The target was a DUF5615 domain-containing protein from Chloroflexota.

Target sequence: MILLDHCVPRRYLRLLHEWGYDATLITEHIPADAPDRDVIALAIKLGAPLLTADLDFANILDYPPSDYGGIVVIRYEIQHEAEIDQTLQSALDDLYRDDLRGALVIVASGRYRVRR

Starting binder: QNYDDLYVNFIGDKIVYVRYRDKRLTLVKVEGEGPVSKEEVLKLVQDFIKEFAHIFGPEPVSPIQ

In silico complex, binder last:
Amino acid sequence: MILLDHCVPRRYLRLLHEWGYDATLITEHIPADAPDRDVIALAIKLGAPLLTADLDFANILDYPPSDYGGIVVIRYEIQHEAEIDQTLQSALDDLYRDDLRGALVIVASGRYRVRR
Amino acid sequence: QNYDDLYVNFIGDKIVYVRYRDKRLTLVKVEGEGPVSKEEVLKLVQDFIKEFAHIFGPEPVSPIQ
């Protein structure tokens, strides 16, 4: 199950399901204005990867990757939406296929970076 | 700190995987057919590093092995 943060376009919920991933909105579990620490705590509790568009989650000093089921940060840009979608799908396939638990993934248009 | 980073780049119809470990870049995998320019891939990896240097800090980059 993938947790979608509130800053991610809601269309990604449909896309994730179309790609064969189980996904849910984080706002169905905690309030929309919950602080980032509560978002992270829920992801840890569920052992679930977090999908977010907030680059603050990419700071490994504040959010050590080893503490999570995975963190995927997308640098969303409407002008490159189709390529970002394709890149995200490829990155998620790697996250689940290659046992990337505890990984930090940064997805941009046509490229992604995985840090463990 | 011993980071194990994987950089994945879509180049035409190819997907090129480069690992950064122990201050070395290694070409790990290429999906697709045809030649791959290591110079082109190195530039794309360096551009990615520059884009996110404010988060990760600058990293030394060596030629791809």

Every structure and every change in binding described here came from computation, not from measurement.

## Design 1: position 17

We begin with Tyr17 to Glu, in the binder's second strand, which was predicted to impair binding severely. The tyrosine had only grazed the target's Asp94 and Tyr112, and the variant had no reliable pose. Placing an acid near Asp94 may have been the problem.

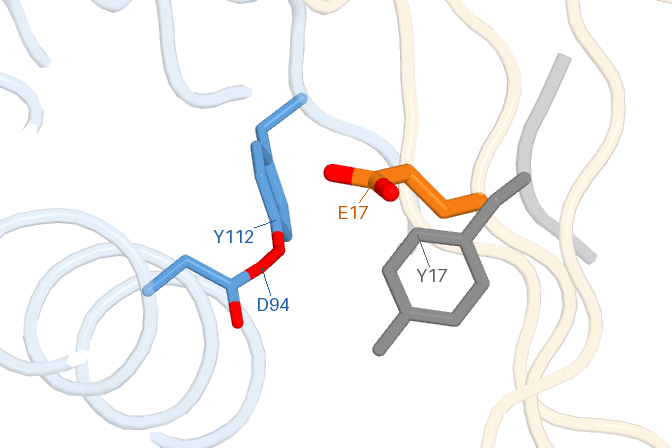
Tyr17 to Glu overlaid on the earlier pose by Asp94 and Tyr112, with the old side chain gray, the new one orange and target residues blue. The close-ups each come from a single predicted structure, whose polar contacts are dashed; only those that persist from model to model count as bonds in the text.

## Design 2: position 54

His54 to Asp, in the binder's helix, was predicted to be beneficial and became the baseline. Neither residue held a steady contact with the target, and the binder's Tyr7 actually lost its hydrogen bond to target Arg113. The contacts did not explain the gain.

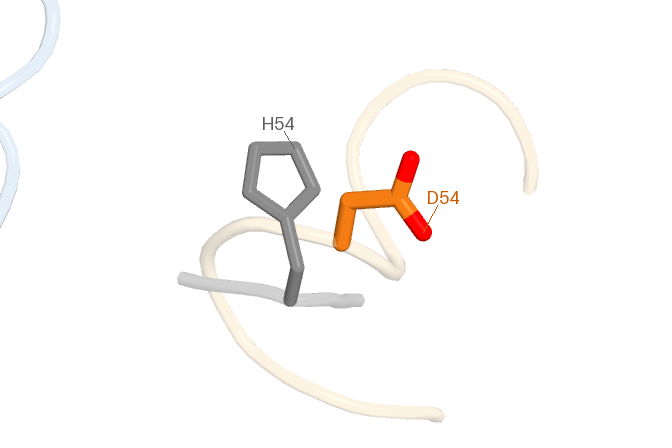
His54 to Asp, with no target residue close enough to show.

## Design 3: position 10

Phe10 to Tyr, in the binder's first strand, scored below the baseline. Both kept a backbone hydrogen bond to target Gly110, but tyrosine traded packing against target Thr87 and Ser90 for a hydrogen bond to Ser90. That was apparently a poor exchange.

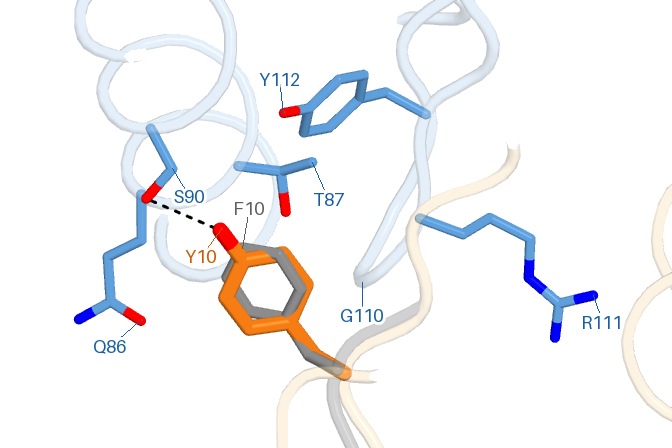
Phe10 to Tyr beside target Thr87, Ser90 and Gly110.

## Design 4: position 59

In a binder loop, Glu59 to Ile was predicted to be neutral, and we kept the glutamate. A salt bridge to target Arg115 gave way to glancing contact with Arg113 and Arg115, so that bridge seemed dispensable in this background.

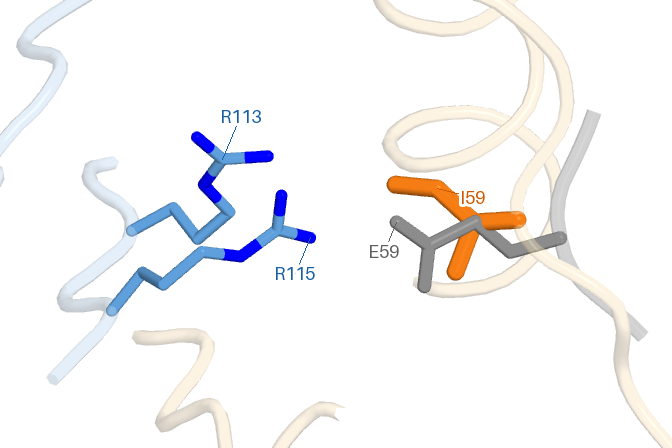
Glu59 to Ile beside target Arg113 and Arg115.

## Design 5: positions 7, 10, 48 and 51

Tyr7 to Gln, Phe10 to Tyr, Phe48 to Leu and Glu51 to Leu were together expected to hurt badly. No dependable pose emerged. The design removed rings that had lain against the target's Arg111, Tyr112 and Arg113, along with Glu51's salt bridges to target Arg75 and Arg111. Only Phe10 to Tyr had been tested alone, so the blame could not be divided.

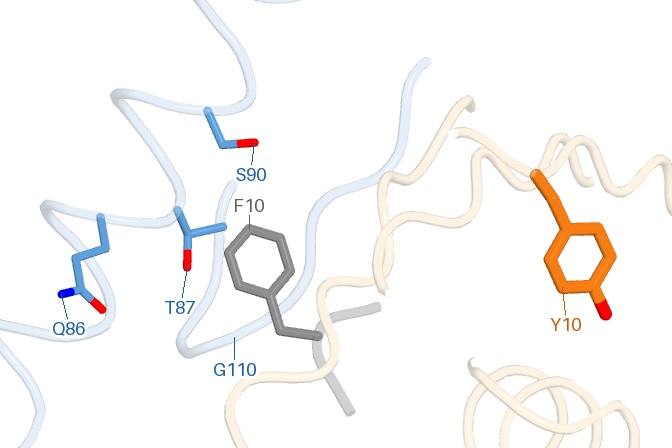
Phe10 to Tyr overlaid on the earlier pose by target Gln86, Thr87, Ser90 and Gly110.

## Design 6: position 52

Phe52 to Ser, in the helix, was predicted to be deleterious. The ring had rested against target Arg75 and Ile106, whereas serine only brushed Arg113. The neighboring Glu51 also lost its salt bridge to Arg75, suggesting that the ring both covered a greasy patch and steadied that pairing.

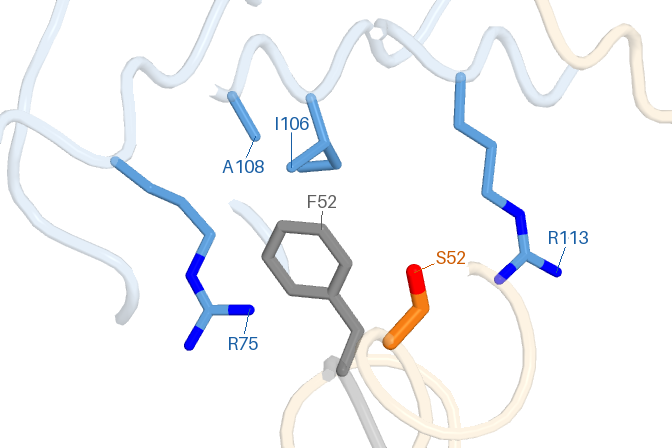
Phe52 to Ser among target Arg75, Ile106, Ala108 and Arg113.

## Design 7: position 60

The loop mutation Pro60 to Glu was expected to help, and it joined the baseline. Neither side chain engaged the target steadily. Elsewhere, the binder's Tyr7 regained its hydrogen bond to Arg113 and Leu6 packed against target Val114, while Tyr3 and Asp4 lost contacts. The effect may have been indirect, perhaps from extra negative charge facing an arginine-rich surface.

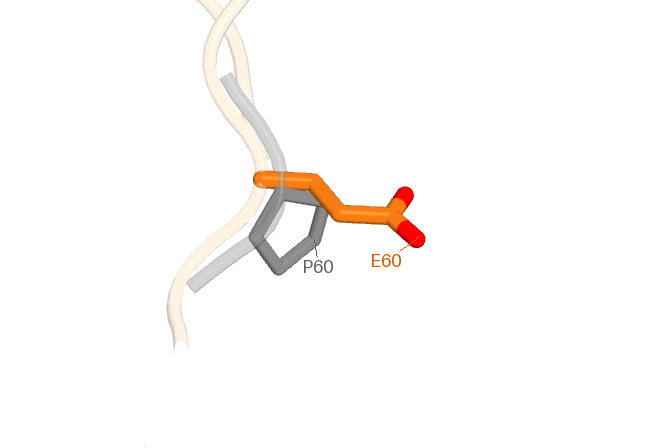
Pro60 to Glu, with no target residue within drawing range.

## Design 8: position 6

With Leu6 to Ala, in the first strand, the design scored far below the baseline and its placement became uncertain. Leucine had met target Val114 through both packing and a backbone hydrogen bond. Alanine offers the same backbone groups, so hydrophobic bulk probably mattered.

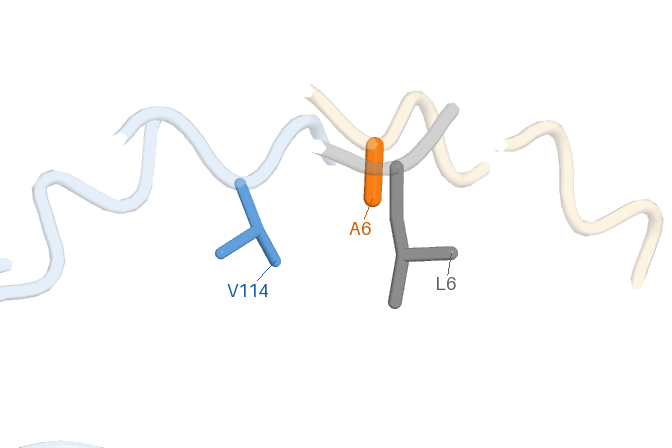
Leu6 to Ala overlaid on the earlier pose by target Val114.

## Design 9: position 8

Val8 to Glu, further along that strand, was predicted to be strongly deleterious. Valine had packed against target Tyr112 and bonded to its backbone, but the variant found no convincing pose. Glutamate likely put a charge into a nonpolar contact, close to the target's Asp94.

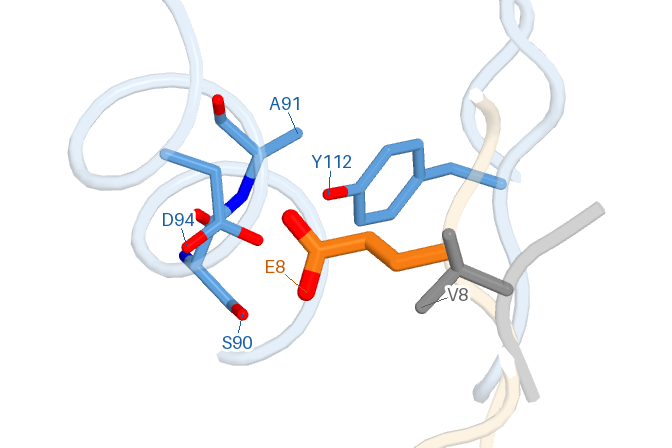
Val8 to Glu overlaid on the earlier pose by target Ser90, Ala91, Asp94 and Tyr112.

## Design 10: position 4

Asp4 to Glu, at the start of the first strand, was expected to hurt. Aspartate had only skimmed target Val114 and Arg116, and glutamate made a backbone hydrogen bond to Arg116. However, the binder's Asp5 lost its own bond to Arg116, and Leu6 its packing on Val114, which may have outweighed the gain.

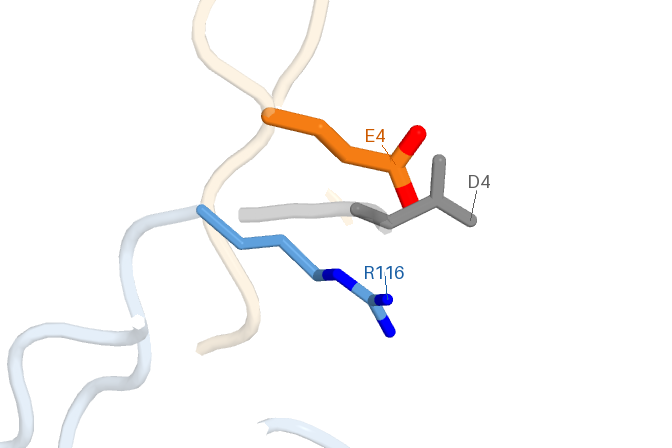
Asp4 to Glu beside target Arg116.

## Design 11: positions 9, 51, 52 and 59

Combining Asn9 to Gln, Glu51 to Asp, Phe52 to Tyr and Glu59 to Leu was predicted to impair binding greatly. The pose was unreliable. These mutations shortened the acid that paired with target Arg75 and Arg111, added a hydroxyl to the ring on Ile106, and removed a partner of Arg113. Any of them could have contributed.

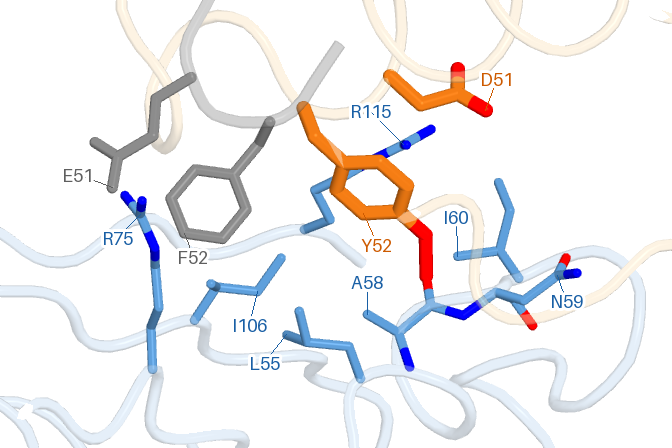
Phe52 to Tyr and Glu51 to Asp, with target residues including Leu55, Ala58, Arg75 and Ile106.

## Design 12: position 59

On its own, Glu59 to Leu scored far below the baseline. The salt bridge to target Arg113 was replaced by faint contact with Arg113 and Arg115. Yet isoleucine had been neutral before Pro60 to Glu, so lost charge was not the whole explanation. Side-chain shape or the altered loop may have mattered.

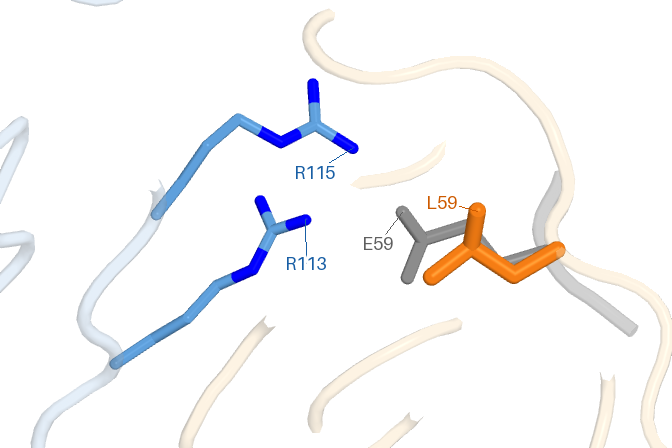
Glu59 to Leu beside target Arg113 and Arg115.

## Design 13: positions 9, 20, 23 and 62

Asn9 to Phe, Tyr20 to Gln, Lys23 to Gly and Ser62 to Ala were predicted to improve binding, and all were carried forward. In the first strand, Phe9 packed against target Arg111, which asparagine had hardly reached. Aromatic rings often sit well on arginine. Gln20 in the second strand and the two loop residues made no steady target contacts, but no mutation could be credited individually.

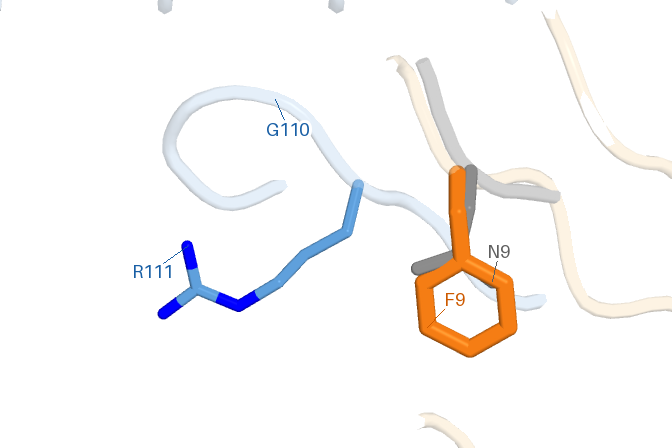
Asn9 to Phe beside target Gly110 and Arg111.

## Design 14: positions 4, 9, 17 and 59

Next came Asp4 to Gln, Phe9 to Asp, Tyr17 to Lys and Glu59 to Asp, a set expected to hurt severely. Gln4 kept the backbone bond to target Arg116, and new salt bridges joined Asp9 to target Arg111 and Lys17 to target Asp94. But the shorter Asp59 no longer held Arg113 or Arg115, and the binder's Glu51 let go of Arg75. The new charge pairs apparently could not cover the losses.

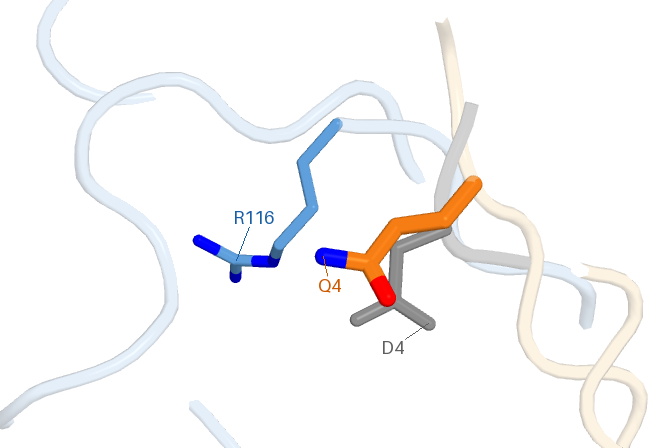
Asp4 to Gln beside target Arg116.

## Design 15: position 7

Tyr7 to Asp, in the first strand, was predicted to be deleterious. Tyrosine had packed on and hydrogen-bonded to target Arg113, while aspartate stayed against it and formed salt bridges to Arg113 and Arg115. The binder's Tyr3 shifted and Asp4 lost its backbone bond, hinting that the ring had helped seat the strand.

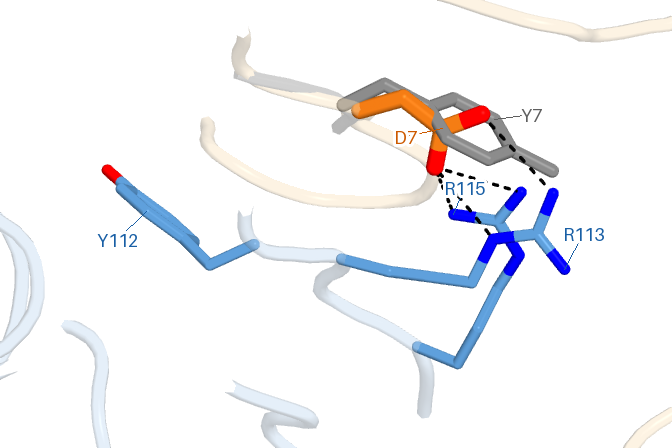
Tyr7 to Asp beside target Tyr112, Arg113 and Arg115.

## Design 16: position 4

Asp4 to Glu, now in the newer background, again scored below the baseline. Both acids made the backbone bond to target Arg116, but the binder's Tyr7 lost its hydrogen bond to Arg113. As before, the cost seemed to fall on neighbors along the strand.

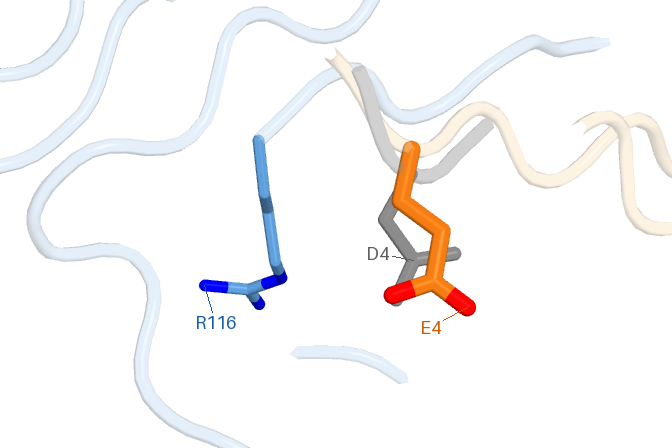
Asp4 to Glu next to target Arg116.

## Design 17: position 10

Phe10 to Leu was expected to make no real difference, and phenylalanine stayed. Leucine kept the backbone bond to target Gly110 and packed against Gln86 in place of Thr87, Ser90 and Tyr112. A nonpolar side chain seemed sufficient, with or without a ring.

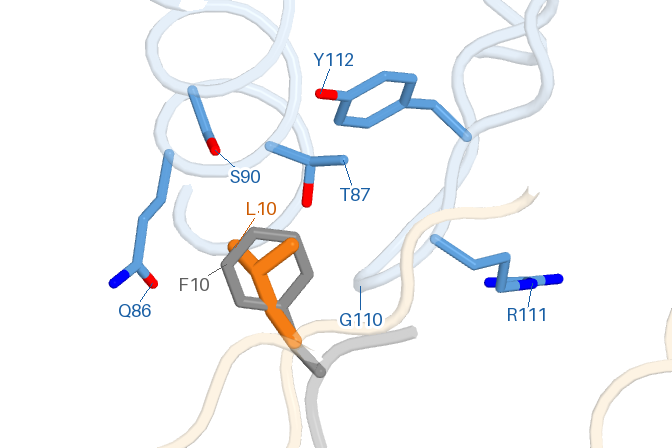
Phe10 to Leu among target Gln86, Thr87, Ser90, Gly110 and Tyr112.

## Design 18: positions 10, 11, 20 and 47

A large predicted impairment came with Phe10 to Glu, Ile11 to Leu, Gln20 to Arg and Asp47 to Glu. Glu10 hydrogen-bonded to target Thr87 but gave up much of the ring's packing and sat near target Glu83. Arg20 approached target Arg115, while positions 11 and 47 had no steady target contact. Like-charge repulsion was a plausible cause, though no mutation was isolated.

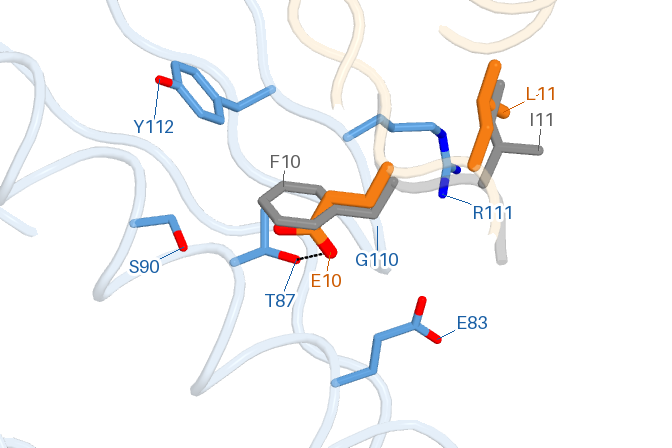
Phe10 to Glu and Ile11 to Leu, with target Glu83, Thr87, Ser90 and Gly110.

## Design 19: position 5

Asp5 to Val, in the first strand, was predicted to impair binding. Valine still packed against target Arg113 and Arg115 but could not keep the salt bridge to Arg115. The binder's Glu60 took over from Glu59 in pairing with Arg113, apparently without making up the loss.

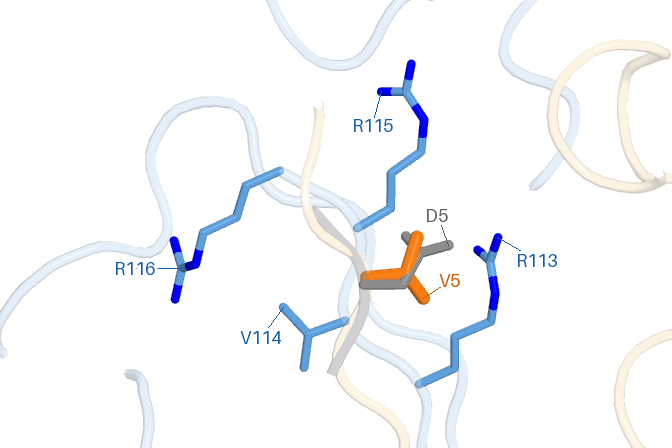
Asp5 to Val beside target Arg113, Val114, Arg115 and Arg116.

## What the target wanted

The best design was design 13, carrying Asn9 to Phe, Tyr20 to Gln, Lys23 to Gly, His54 to Asp, Pro60 to Glu and Ser62 to Ala. It was predicted to bind far better than the start, with a confidently modelled interface.

Final binder: QNYDDLYVFFIGDKIVYVRQRDGRLTLVKVEGEGPVSKEEVLKLVQDFIKEFADIFGPEEVAPIQ

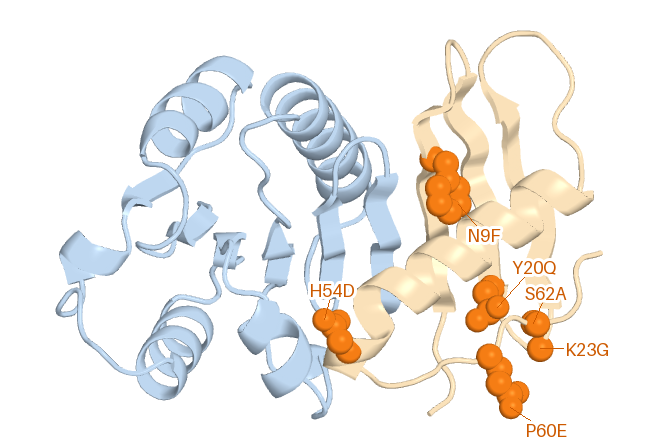
The final complex, with the target pale blue, the binder pale orange and side chains that differ from the start as orange spheres.

The predictions favored a binder strand paired with the target from Gly110 to Arg116, through the backbones of binder residues 4, 6, 8 and 10. They preferred Asp over Glu at position 4, and nonpolar side chains at Leu6, Val8 and position 10, where Phe or Leu served. On the strand's other face, they favored an acid at Asp5 and a ring at Tyr7, facing target Arg115 and Arg113. Phe9 on Arg111 was promising but never tested alone.

From the binder's helix, Phe52 supplied bulk against target Arg75 and Ile106. Phe48, Ile55 and Phe56 added packing and Glu51 paired with target Arg75 and Arg111, though none of these was mutated alone. Glutamate was the safest choice at position 59, and acids at 54 and 60 were favored without steady contacts of their own.

The predictions argued against shrinking Leu6 or Phe52, making position 10 polar, and placing acids at 8 or 17, near the target's Asp94. Even on this arginine-rich surface, they did not reward trading Tyr7's ring for new salt bridges.